# A nanobody against a CheY-like receiver domain

The surface covered by the binder was a patch of loops, strands and helices on a response regulator receiver domain protein (CheY-like) from Methanomicrobiales. It mixed exposed hydrophobic side chains with acidic and basic ones. The binder was a nanobody (VHH) of 113 residues, numbered here sequentially along the chain rather than by an antibody scheme. All structures and binding outcomes were computed, and none was measured.

Target sequence: MSGILVVDDKPAHRDQIAEILTNAGYLVTGKASSGAEAITMFHQMEPDLVTLDLIMPDMNGMDLLRIMKGTSPMVSFLICTSICHEMIADLAKRSGADALFHKPISDSSLLAAVSKILGAPHQEKEA

Starting binder sequence: DVQLVESGGGLVQPGGSLRLSCAASESSSSILKVAWYRQGPGEQRELVAVINRWGITEYADSVKGRFTISRDNAKNMVYLLMSNLRPEDTAVYYCNRNRHSPWGQGTQVTVSS

Backbone model:
């Protein structure tokens, strides 16, 4: 079963993303509030998809992306950010993000991106 | 779930080249992120190369500089060009979207001295 790690330092945003995903039937294996916590959970939980915000209190989200991708290239990374700048979108692509979308998060746009990456959630429950 | 089909394997001499192909079993399915893996005799399956939807690639250290993963969006195909092949590259090669997707039969590559 594919697991999702949600990384966002704002509890309301982190919980919103996790709720959208779990209500749709995806498995959220962890929620991290900082880059350091995300790295720890990433190694412990071995998720298949990470959603992450670029702005965090302890590190740049692009650096976090590079760290996690460097050790696990097959994991998919979905950037969720308030930053609306073409240079940031291009940098995320070059850093290995698999998708990028802007806050505020809509249920439909998040689920569309996740389903394109992981496929439909109900099929992952079958033995 | 979408299954990917491997082809293009064969017998080749050391130093030779082969190009493997990876095709989706259903043409309407998007191939967003694909990896090539290989499994040698008595070995665990290991990651070889990855390409994402925008063409960003990563390679295992053991193949860096010799293998090239690429994609052709018009044909919905992913390729692995293997150059300067060595006997240790002998394996069944698989492509897959993620570790939880069904594995194909793979394609055998044999590099004989």
């Amino acid at each position: 079963m594919s697991g999702i790690l949600v990384v966002d330092d704002k509890p309301a945003h982190r919980d919103q993303i996790a709720e959208i995903l779990t209500n749709a039937g995806y498995l959220v294996t962890g929620k991290a509030s900082s880059g350091a916590e995300a790295i720890t959970m990433f190694h412990q939980m071995e998720p298949d998809l990470v959603t992450l915000d670029l702005i965090m209190p302890d590190m740049n989200g692009m650096d976090l992306l590079r760290i996690m991708k460097g050790t696990s290239p097959m994991v998919s990374f979905l950037i969720c950010t308030s930053i609306c700048h073409e240079m940031i979108a291009d940098l995320a692509k070059r850093s290995g993000a698999d998708a990028l979308f802007h806050k505020p998060i809509s249920d439909s746009s998040l689920l569309a991106a996740v389903s394109k990456i992981l496929g439909a959630p109900h099929q992952e429950k079958e033995a | 779930d979408v299954q990917l089909v491997e082809s293009g394997g064969g017998l080749v001499q050391p130093g030779g080249s082969l190009r493997l192909s990876c095709a989706a079993s259903e043409s309407s399915s998007s191939i967003l992120k694909v990896a090539w893996y290989r499994q040698g005799p008595g070995e665990q399956r290991e990651l070889v190369a990855v390409i994402n939807r925008w063409g960003i690639t990563e390679y295992a250290d053991s193949v860096k500089g010799r293998f090239t993963i690429s994609r052709d969006n018009a044909k919905n195909m992913v390729y692995l060009l293997m150059s300067n092949l060595r006997p240790e590259d002998t394996a069944v090669y698989y492509c897959n979207r993620n570790r939880h997707s069904p594995w194909g039969q793979g394609t055998q590559v044999t590099v004989s001295s």

Each round mutated the working design, meaning the best binder so far, and was compared with it. The starting sequence was the first working design.

## The binder loops around target M74 and D98

Round 1 introduced R97F in CDR3, and predicted engagement of the target persisted essentially unchanged. The arginine had only grazed target M74, I117, L118 and G119. The phenylalanine kept a light contact with M74, and binder L47 began to pack on that methionine. Neither side chain appeared to contribute much, and R97 was kept.

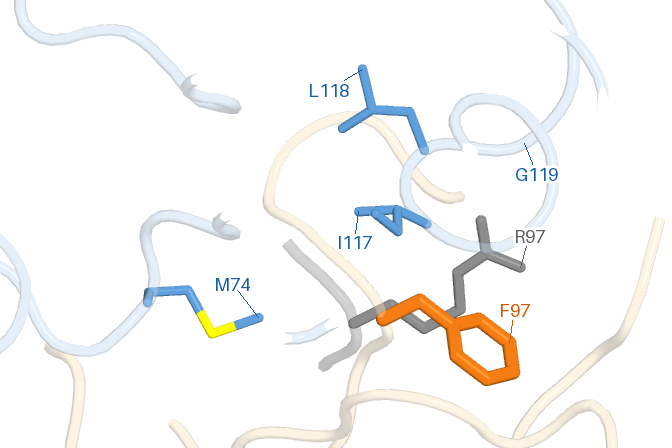
R97F near target M74, I117, L118 and G119, with the old side chain in gray, the new one in orange and the target residues in blue. Only one of the repeated predictions is pictured each time, with dashes for its possible hydrogen bonds; some don't hold up in repeat predictions, and the text doesn't count them.

Upon K33V in CDR1, in round 2, the complex was predicted to form far less readily. The lysine had hydrogen-bonded to the backbone of target P73 and V75, packed on M74 and D98, and formed a salt bridge with D98. The variant could not be placed reliably on the target and was discarded. Valine has neither the reach nor the charged amino group for those polar contacts, which probably explained the loss.

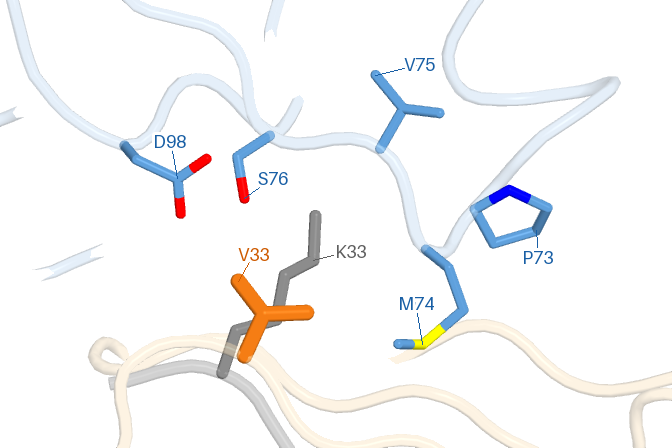
K33V with target P73, M74, V75, S76 and D98.

With R53K in CDR2, in round 3, binding was expected to stay about level with the working design. The arginine had lain at the edge of contact with target D98 and A99, whereas the lysine hydrogen-bonded to the D98 backbone. The exchange conserved the positive charge, and the added bond brought no evident benefit, so it was not adopted.

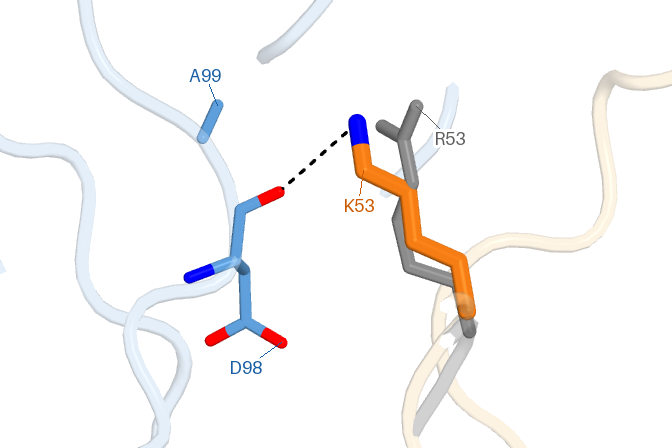
R53K with target D98 and A99.

Round 4 combined N98F and R99N in CDR3, and the result was a large decline in predicted binding. Binder N98 had only brushed target S2, M74 and I117, but R99 had formed salt bridges with target E46 and D48 and a hydrogen bond to the E46 backbone. No dependable pose emerged, and the pair was dropped. Losing a cation beside two carboxylates and inserting a bulky ring were both plausible causes, and they could not be separated.

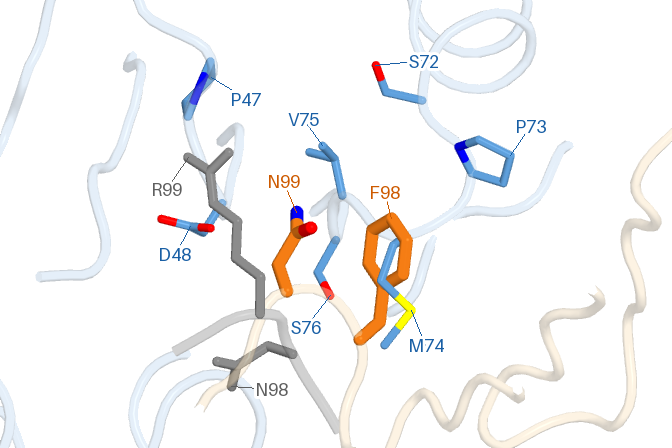
The N98F, R99N variant laid onto the earlier design's pose, with target P47, D48, P73 and M74.

In the K33T variant of round 5, the predicted interaction was greatly weakened, and the lysine stayed. As with valine, the binder's position on the target became uncertain. Threonine offers a hydroxyl, but it is short and uncharged. Together, the substitutions suggested that the target's D98 carboxylate and the backbone of P73 and V75 called for a long, positively charged donor.

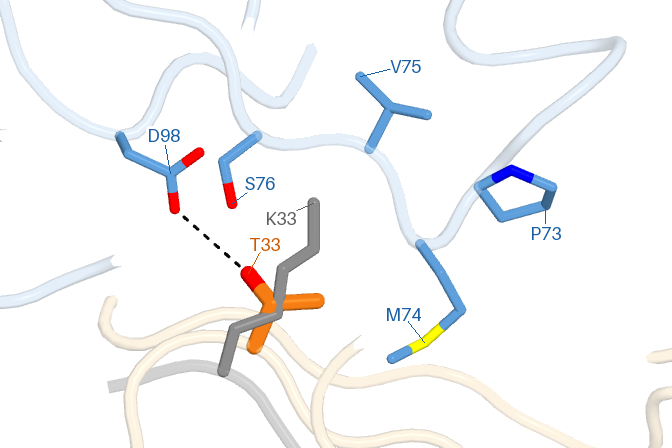
K33T with target P73, M74, V75, S76 and D98.

Round 6 paired L32K in CDR1 with I56T in CDR2, and predicted engagement held at about the same level. The leucine had packed on target K116 and I117, while the lysine only skimmed I117, L118 and G119. Position 56 remained marginal, near target K93 and G96. Binder R53 gained packing on K116 and R99 on E46, while binder V50 and E58 lost theirs on P73. These shifts may have offset one another, and neither mutation was retained.

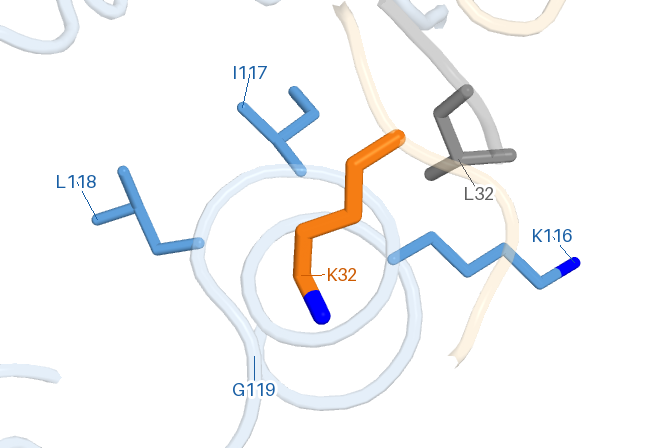
L32K with target K116, I117, L118 and G119.

Upon N52S in CDR2 and N98F in CDR3, in round 7, the modelled complex formed much less readily. Both asparagines had made only slight contacts, N52 with target G96, A97 and D98, and N98 with target S2, M74 and I117. The variant had no reliable pose and was set aside. Such light contacts did not explain so large a loss. N98F was shared with round 4, which cast suspicion on the ring without isolating its effect.

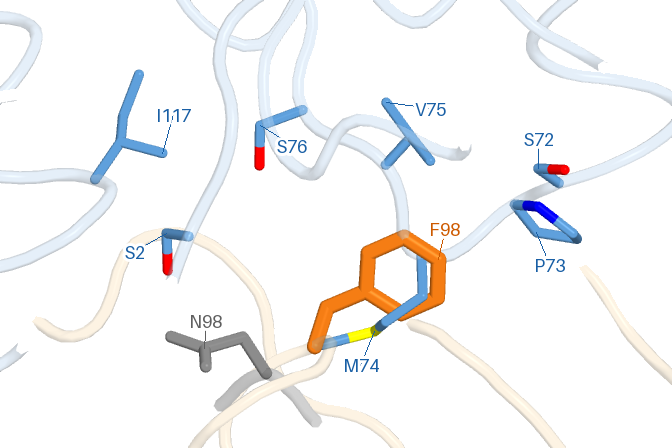
N98F, with the variant laid onto the earlier design's pose, near target S2, P73, M74 and I117.

After V50S in CDR2, in round 8, binding was expected to decrease relative to the working design. The valine had packed on target P73 and M74, whereas the serine kept only a faint contact with M74. Proline and methionine present a nonpolar surface, which a small hydroxyl side chain presumably covered less well. V50 was kept.

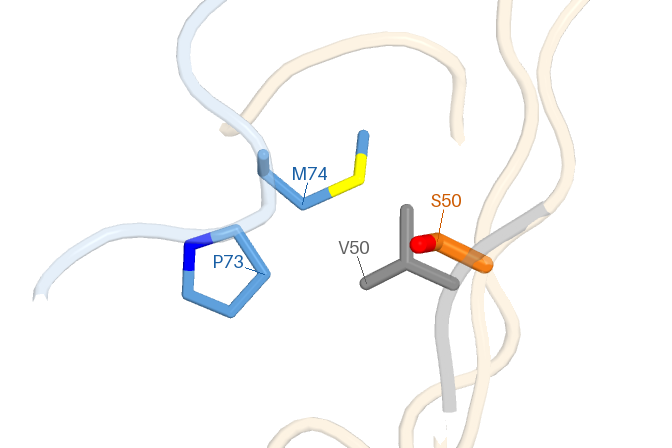
V50S with target P73 and M74.

## The target's K93 to A99 stretch and the flanking contacts

Round 9 brought W54F in CDR2 together with H100N in CDR3, with no appreciable shift in predicted binding. The tryptophan had packed on target K93, A97 and D98, and the phenylalanine still covered K93 and D98. The histidine had packed on target M1 and S2 and hydrogen-bonded to D48. The asparagine instead packed on M1 and hydrogen-bonded to its backbone and to S2. Each replacement seemed to do comparable work, and the working design was unchanged.

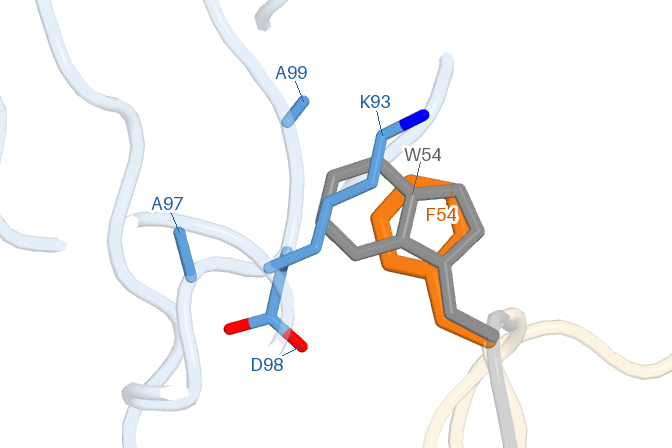
W54F with target K93, A97, D98 and A99.

In the W54I variant of round 10, the predicted interaction was severely weakened. No trustworthy arrangement of the complex was obtained, and the mutation was rejected. Since phenylalanine had been tolerated, hydrophobicity alone seemed insufficient. A flat ring probably lay across target K93, A97 and D98 in a way that a branched aliphatic group could not.

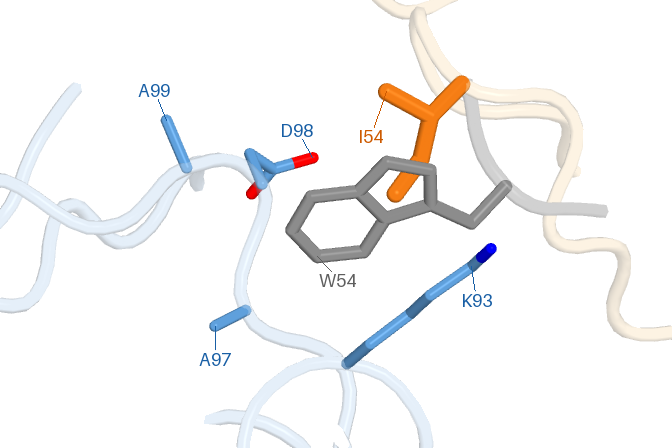
W54I with target K93, A97, D98 and A99.

Round 11 combined L32A in CDR1 with R97Y and R99N in CDR3, and predicted engagement waned. The mutations removed the leucine that packed on target K116 and I117, the arginine that grazed M74 and I117 to G119, and the arginine that paired with E46 and D48. The pose was too uncertain to assign new contacts, and the variant was dropped. Loss of the salt bridges was a reasonable suspect, although R99N was never tested alone.

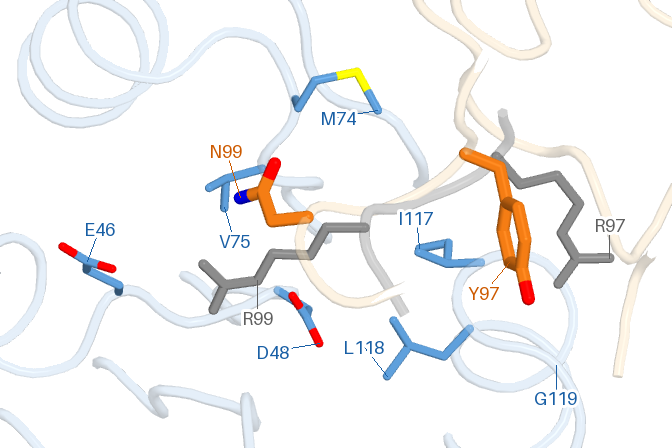
R97Y and R99N with target E46, D48, M74, I117 and L118.

Upon W54F and E58D in CDR2, in round 12, the complex was predicted to form more readily, and this variant became the working design. The phenylalanine preserved the tryptophan's packing on target K93, A97 and D98. The shorter aspartate still packed on target P73 but lacked the glutamate's salt bridge with K69. The contacts therefore did not account for the gain, and neither mutation could be credited individually.

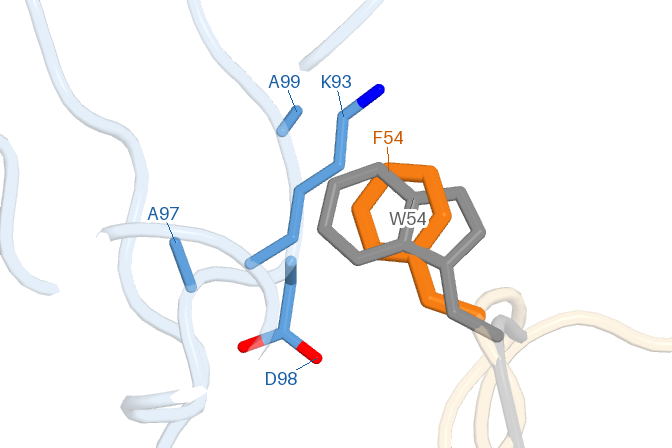
W54F with target K93, A97, D98 and A99.

With H100Y in CDR3, in round 13, binding was expected to fall below that of the new working design. The tyrosine packed on target S2 and D48 but lost the histidine's hydrogen bond to D48 and its packing on M1. Binder L47 gained contact with target M74, evidently without compensating. Given the tolerance of asparagine in round 9, this site appeared to prefer a compact hydrogen-bonding side chain, and H100 was kept.

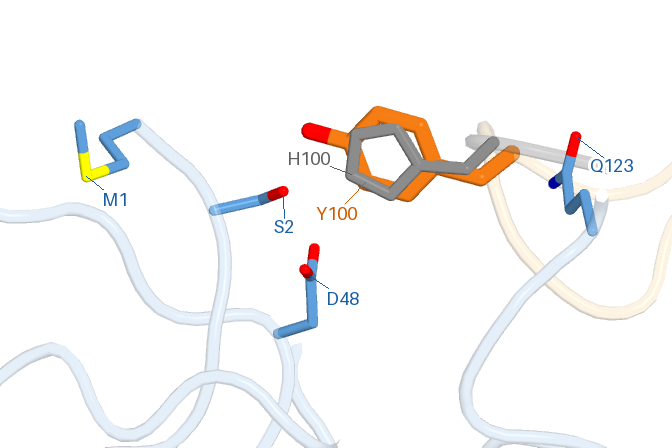
H100Y with target M1, S2, D48 and Q123.

## The target helix bearing K116 and the neighbouring surface

Round 14 introduced S30E and I31Y in CDR1 and R53S in CDR2, giving an improvement in predicted binding, and all three were carried forward. Neither S30 nor I31 had held a steady contact. The tyrosine now packed on target A99, F101, A112, A113 and K116, while the glutamate just reached K116. In the preceding working design, R53 had hydrogen-bonded to the target D98 backbone but sat close to the like charge of K116. The serine only grazed D98.

Elsewhere, binder E26 gained a salt bridge with target K116, K33 a hydrogen bond to target S76, and L47 packing on target M74. Covering a largely hydrophobic patch and relieving charge repulsion could both have helped, but their shares were not resolved.

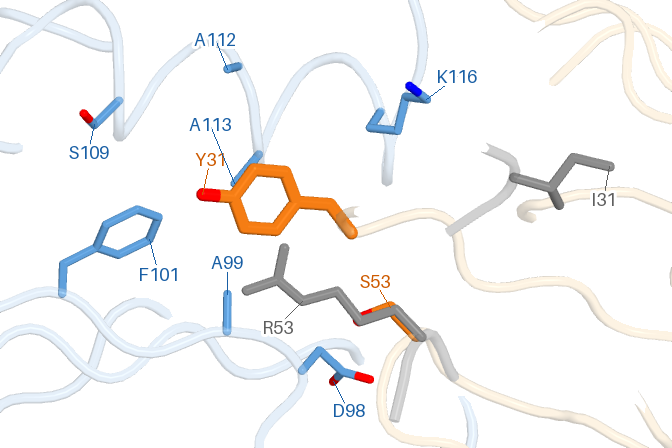
I31Y and R53S, with the old binder laid onto the new pose, near target D98, A99, F101, A112, A113 and K116.

In the S101G variant of round 15, the predicted interaction was essentially preserved. This CDR3 serine had made only a glancing contact with target L118, and the glycine made no steady one. Binder H100 traded packing on target M1 for packing on D48, and binder N98 lost a hydrogen bond to the target I117 backbone. The serine side chain seemed dispensable, but the mutation offered no advantage and was not adopted.

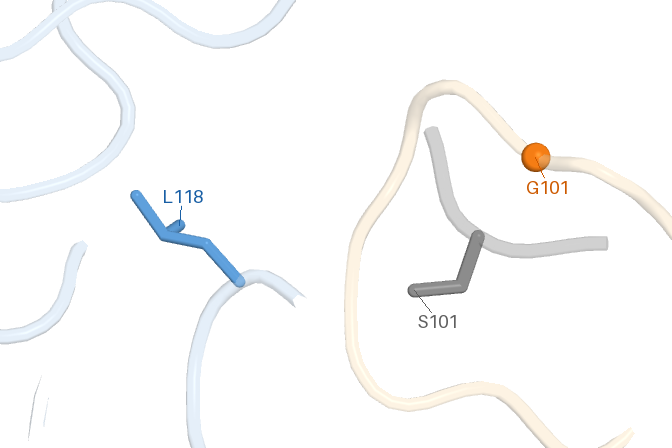
S101G with target L118.

Round 16 made A35V in CDR1, and predicted engagement intensified, so the valine entered the working design. Both residues packed on target M74, and the extra methyl groups probably fitted more closely against the methionine. Binder Y31 gained packing on target I117, V50 packed on P73, and D58 formed a salt bridge with K69. Binder K33 lost its bond to S76 and its packing on D98, but was no longer near the like charge of K69. Part of the benefit may thus have come from a resettling of the interface.

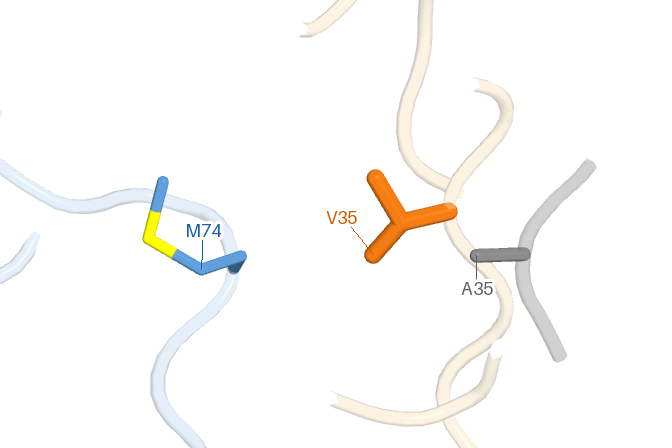
A35V with target M74.

Upon I56V in CDR2, in round 17, the modelled complex formed about as readily as before. Isoleucine and valine alike made only marginal contact with target K93. As with threonine in round 6, a smaller side chain seemed to matter little at this peripheral position, and I56 was left in place.

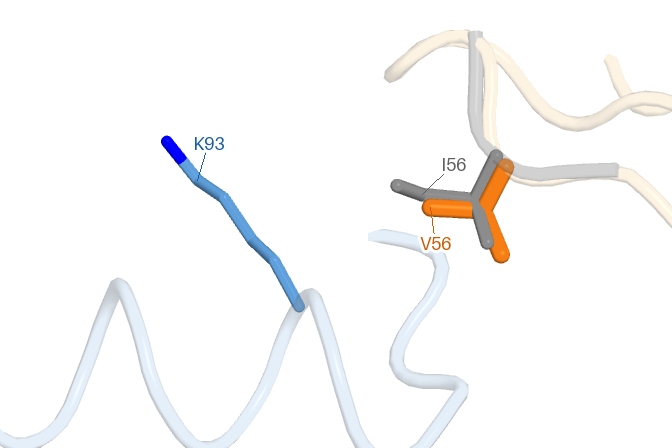
I56V with target K93.

With T57I in CDR2 and S101G in CDR3, in round 18, binding was expected to decrease, and the pair was not kept. Neither position contacted the target steadily before or after, so the effect was presumably indirect. Binder Y31 lost packing on target A99 and A112, and S27 lost its backbone hydrogen bond to K116. New polar contacts, from binder E30 and Y31 to K116 and from K33 to the M74 backbone, did not make up the difference. T57I was the likelier cause, although S101G had proved neutral only before A35V was added.

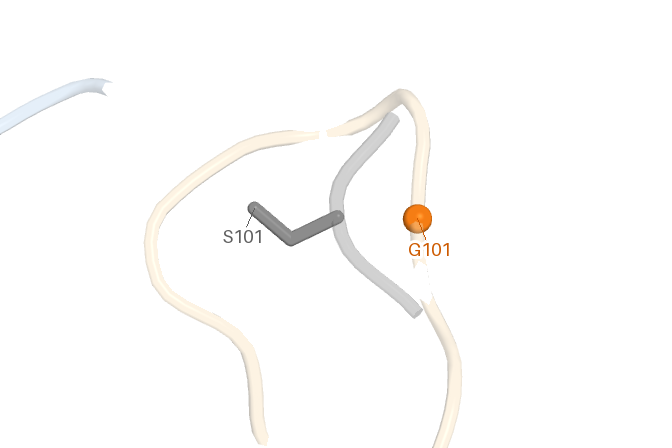
S101G, with no target residue close enough to be drawn.

Round 19 introduced N98R in CDR3 and produced a steep decline in predicted binding, so the asparagine was retained. It had packed on target D48 and hydrogen-bonded to the I117 backbone, whereas the arginine packed on L118 and bonded to that residue's backbone. Binder Y37 and N96 gained packing on target M74, and S53 a bond to the target D98 backbone. However, Y31 again lost target A99 and A112, and S27 its bond to K116. The longer side chain may have shifted the binder, consistent with the poor results of both N98F variants.

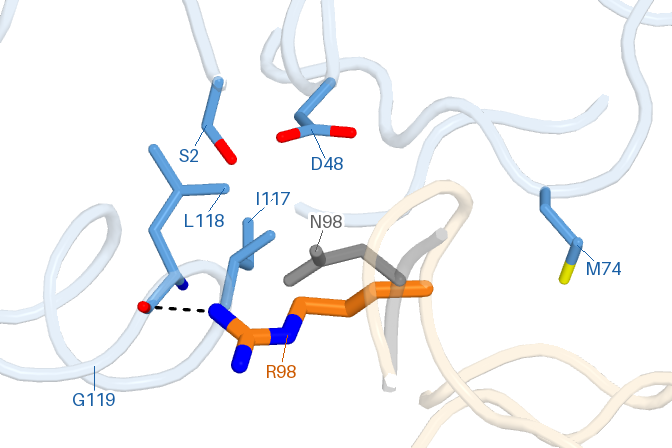
N98R with target S2, D48, M74, I117, L118 and G119.

## The complete interface

The best design overall was that of round 16, carrying S30E, I31Y, A35V, R53S, W54F and E58D. It was predicted to bind far better than the starting nanobody, and its interface was modelled with confidence.

Final binder sequence: DVQLVESGGGLVQPGGSLRLSCAASESSSEYLKVVWYRQGPGEQRELVAVINSFGITDYADSVKGRFTISRDNAKNMVYLLMSNLRPEDTAVYYCNRNRHSPWGQGTQVTVSS

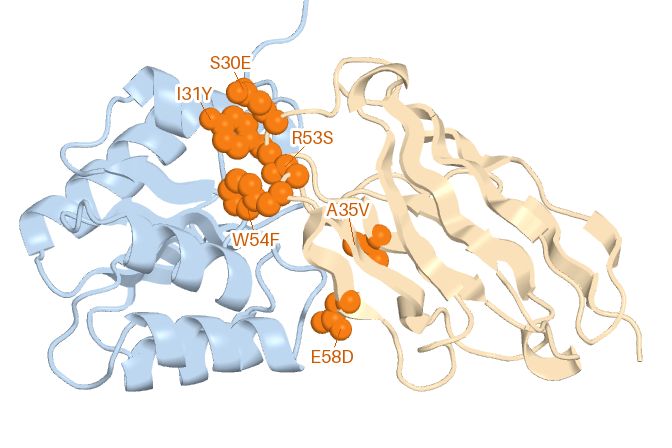
The whole final complex, with the target in pale blue, the binder in pale orange and the side chains that differ from the start as orange spheres.

The predictions favored a nonpolar cover for target P73 and M74, supplied by binder V35, L47 and V50. Beside it, they favored a lysine at binder position 33, able to reach target D98 and the backbone of P73 and V75. They also favored an aromatic ring at position 54, lying across target K93 and A97 to A99. A tyrosine at position 31 covered the patch formed by target A99, F101, A112, A113, K116 and I117, although its benefit was seen only alongside other mutations.

Around these contacts, the favored design complemented the target's charges. Binder E26 paired with K116, D58 with K69 and R99 with D48, and position 53 carried no positive charge near K116. Compact polar residues suited CDR3, where binder N98 bonded to the target I117 backbone and H100 to target D48.

The predictions argued against short, uncharged residues at binder position 33, serine at 50, isoleucine at 54, long or bulky residues at 98 and tyrosine at 100. Less directly, they argued against removing R99. Positions 56, 97 and 101 tolerated the single substitutions tried, with no predicted gain.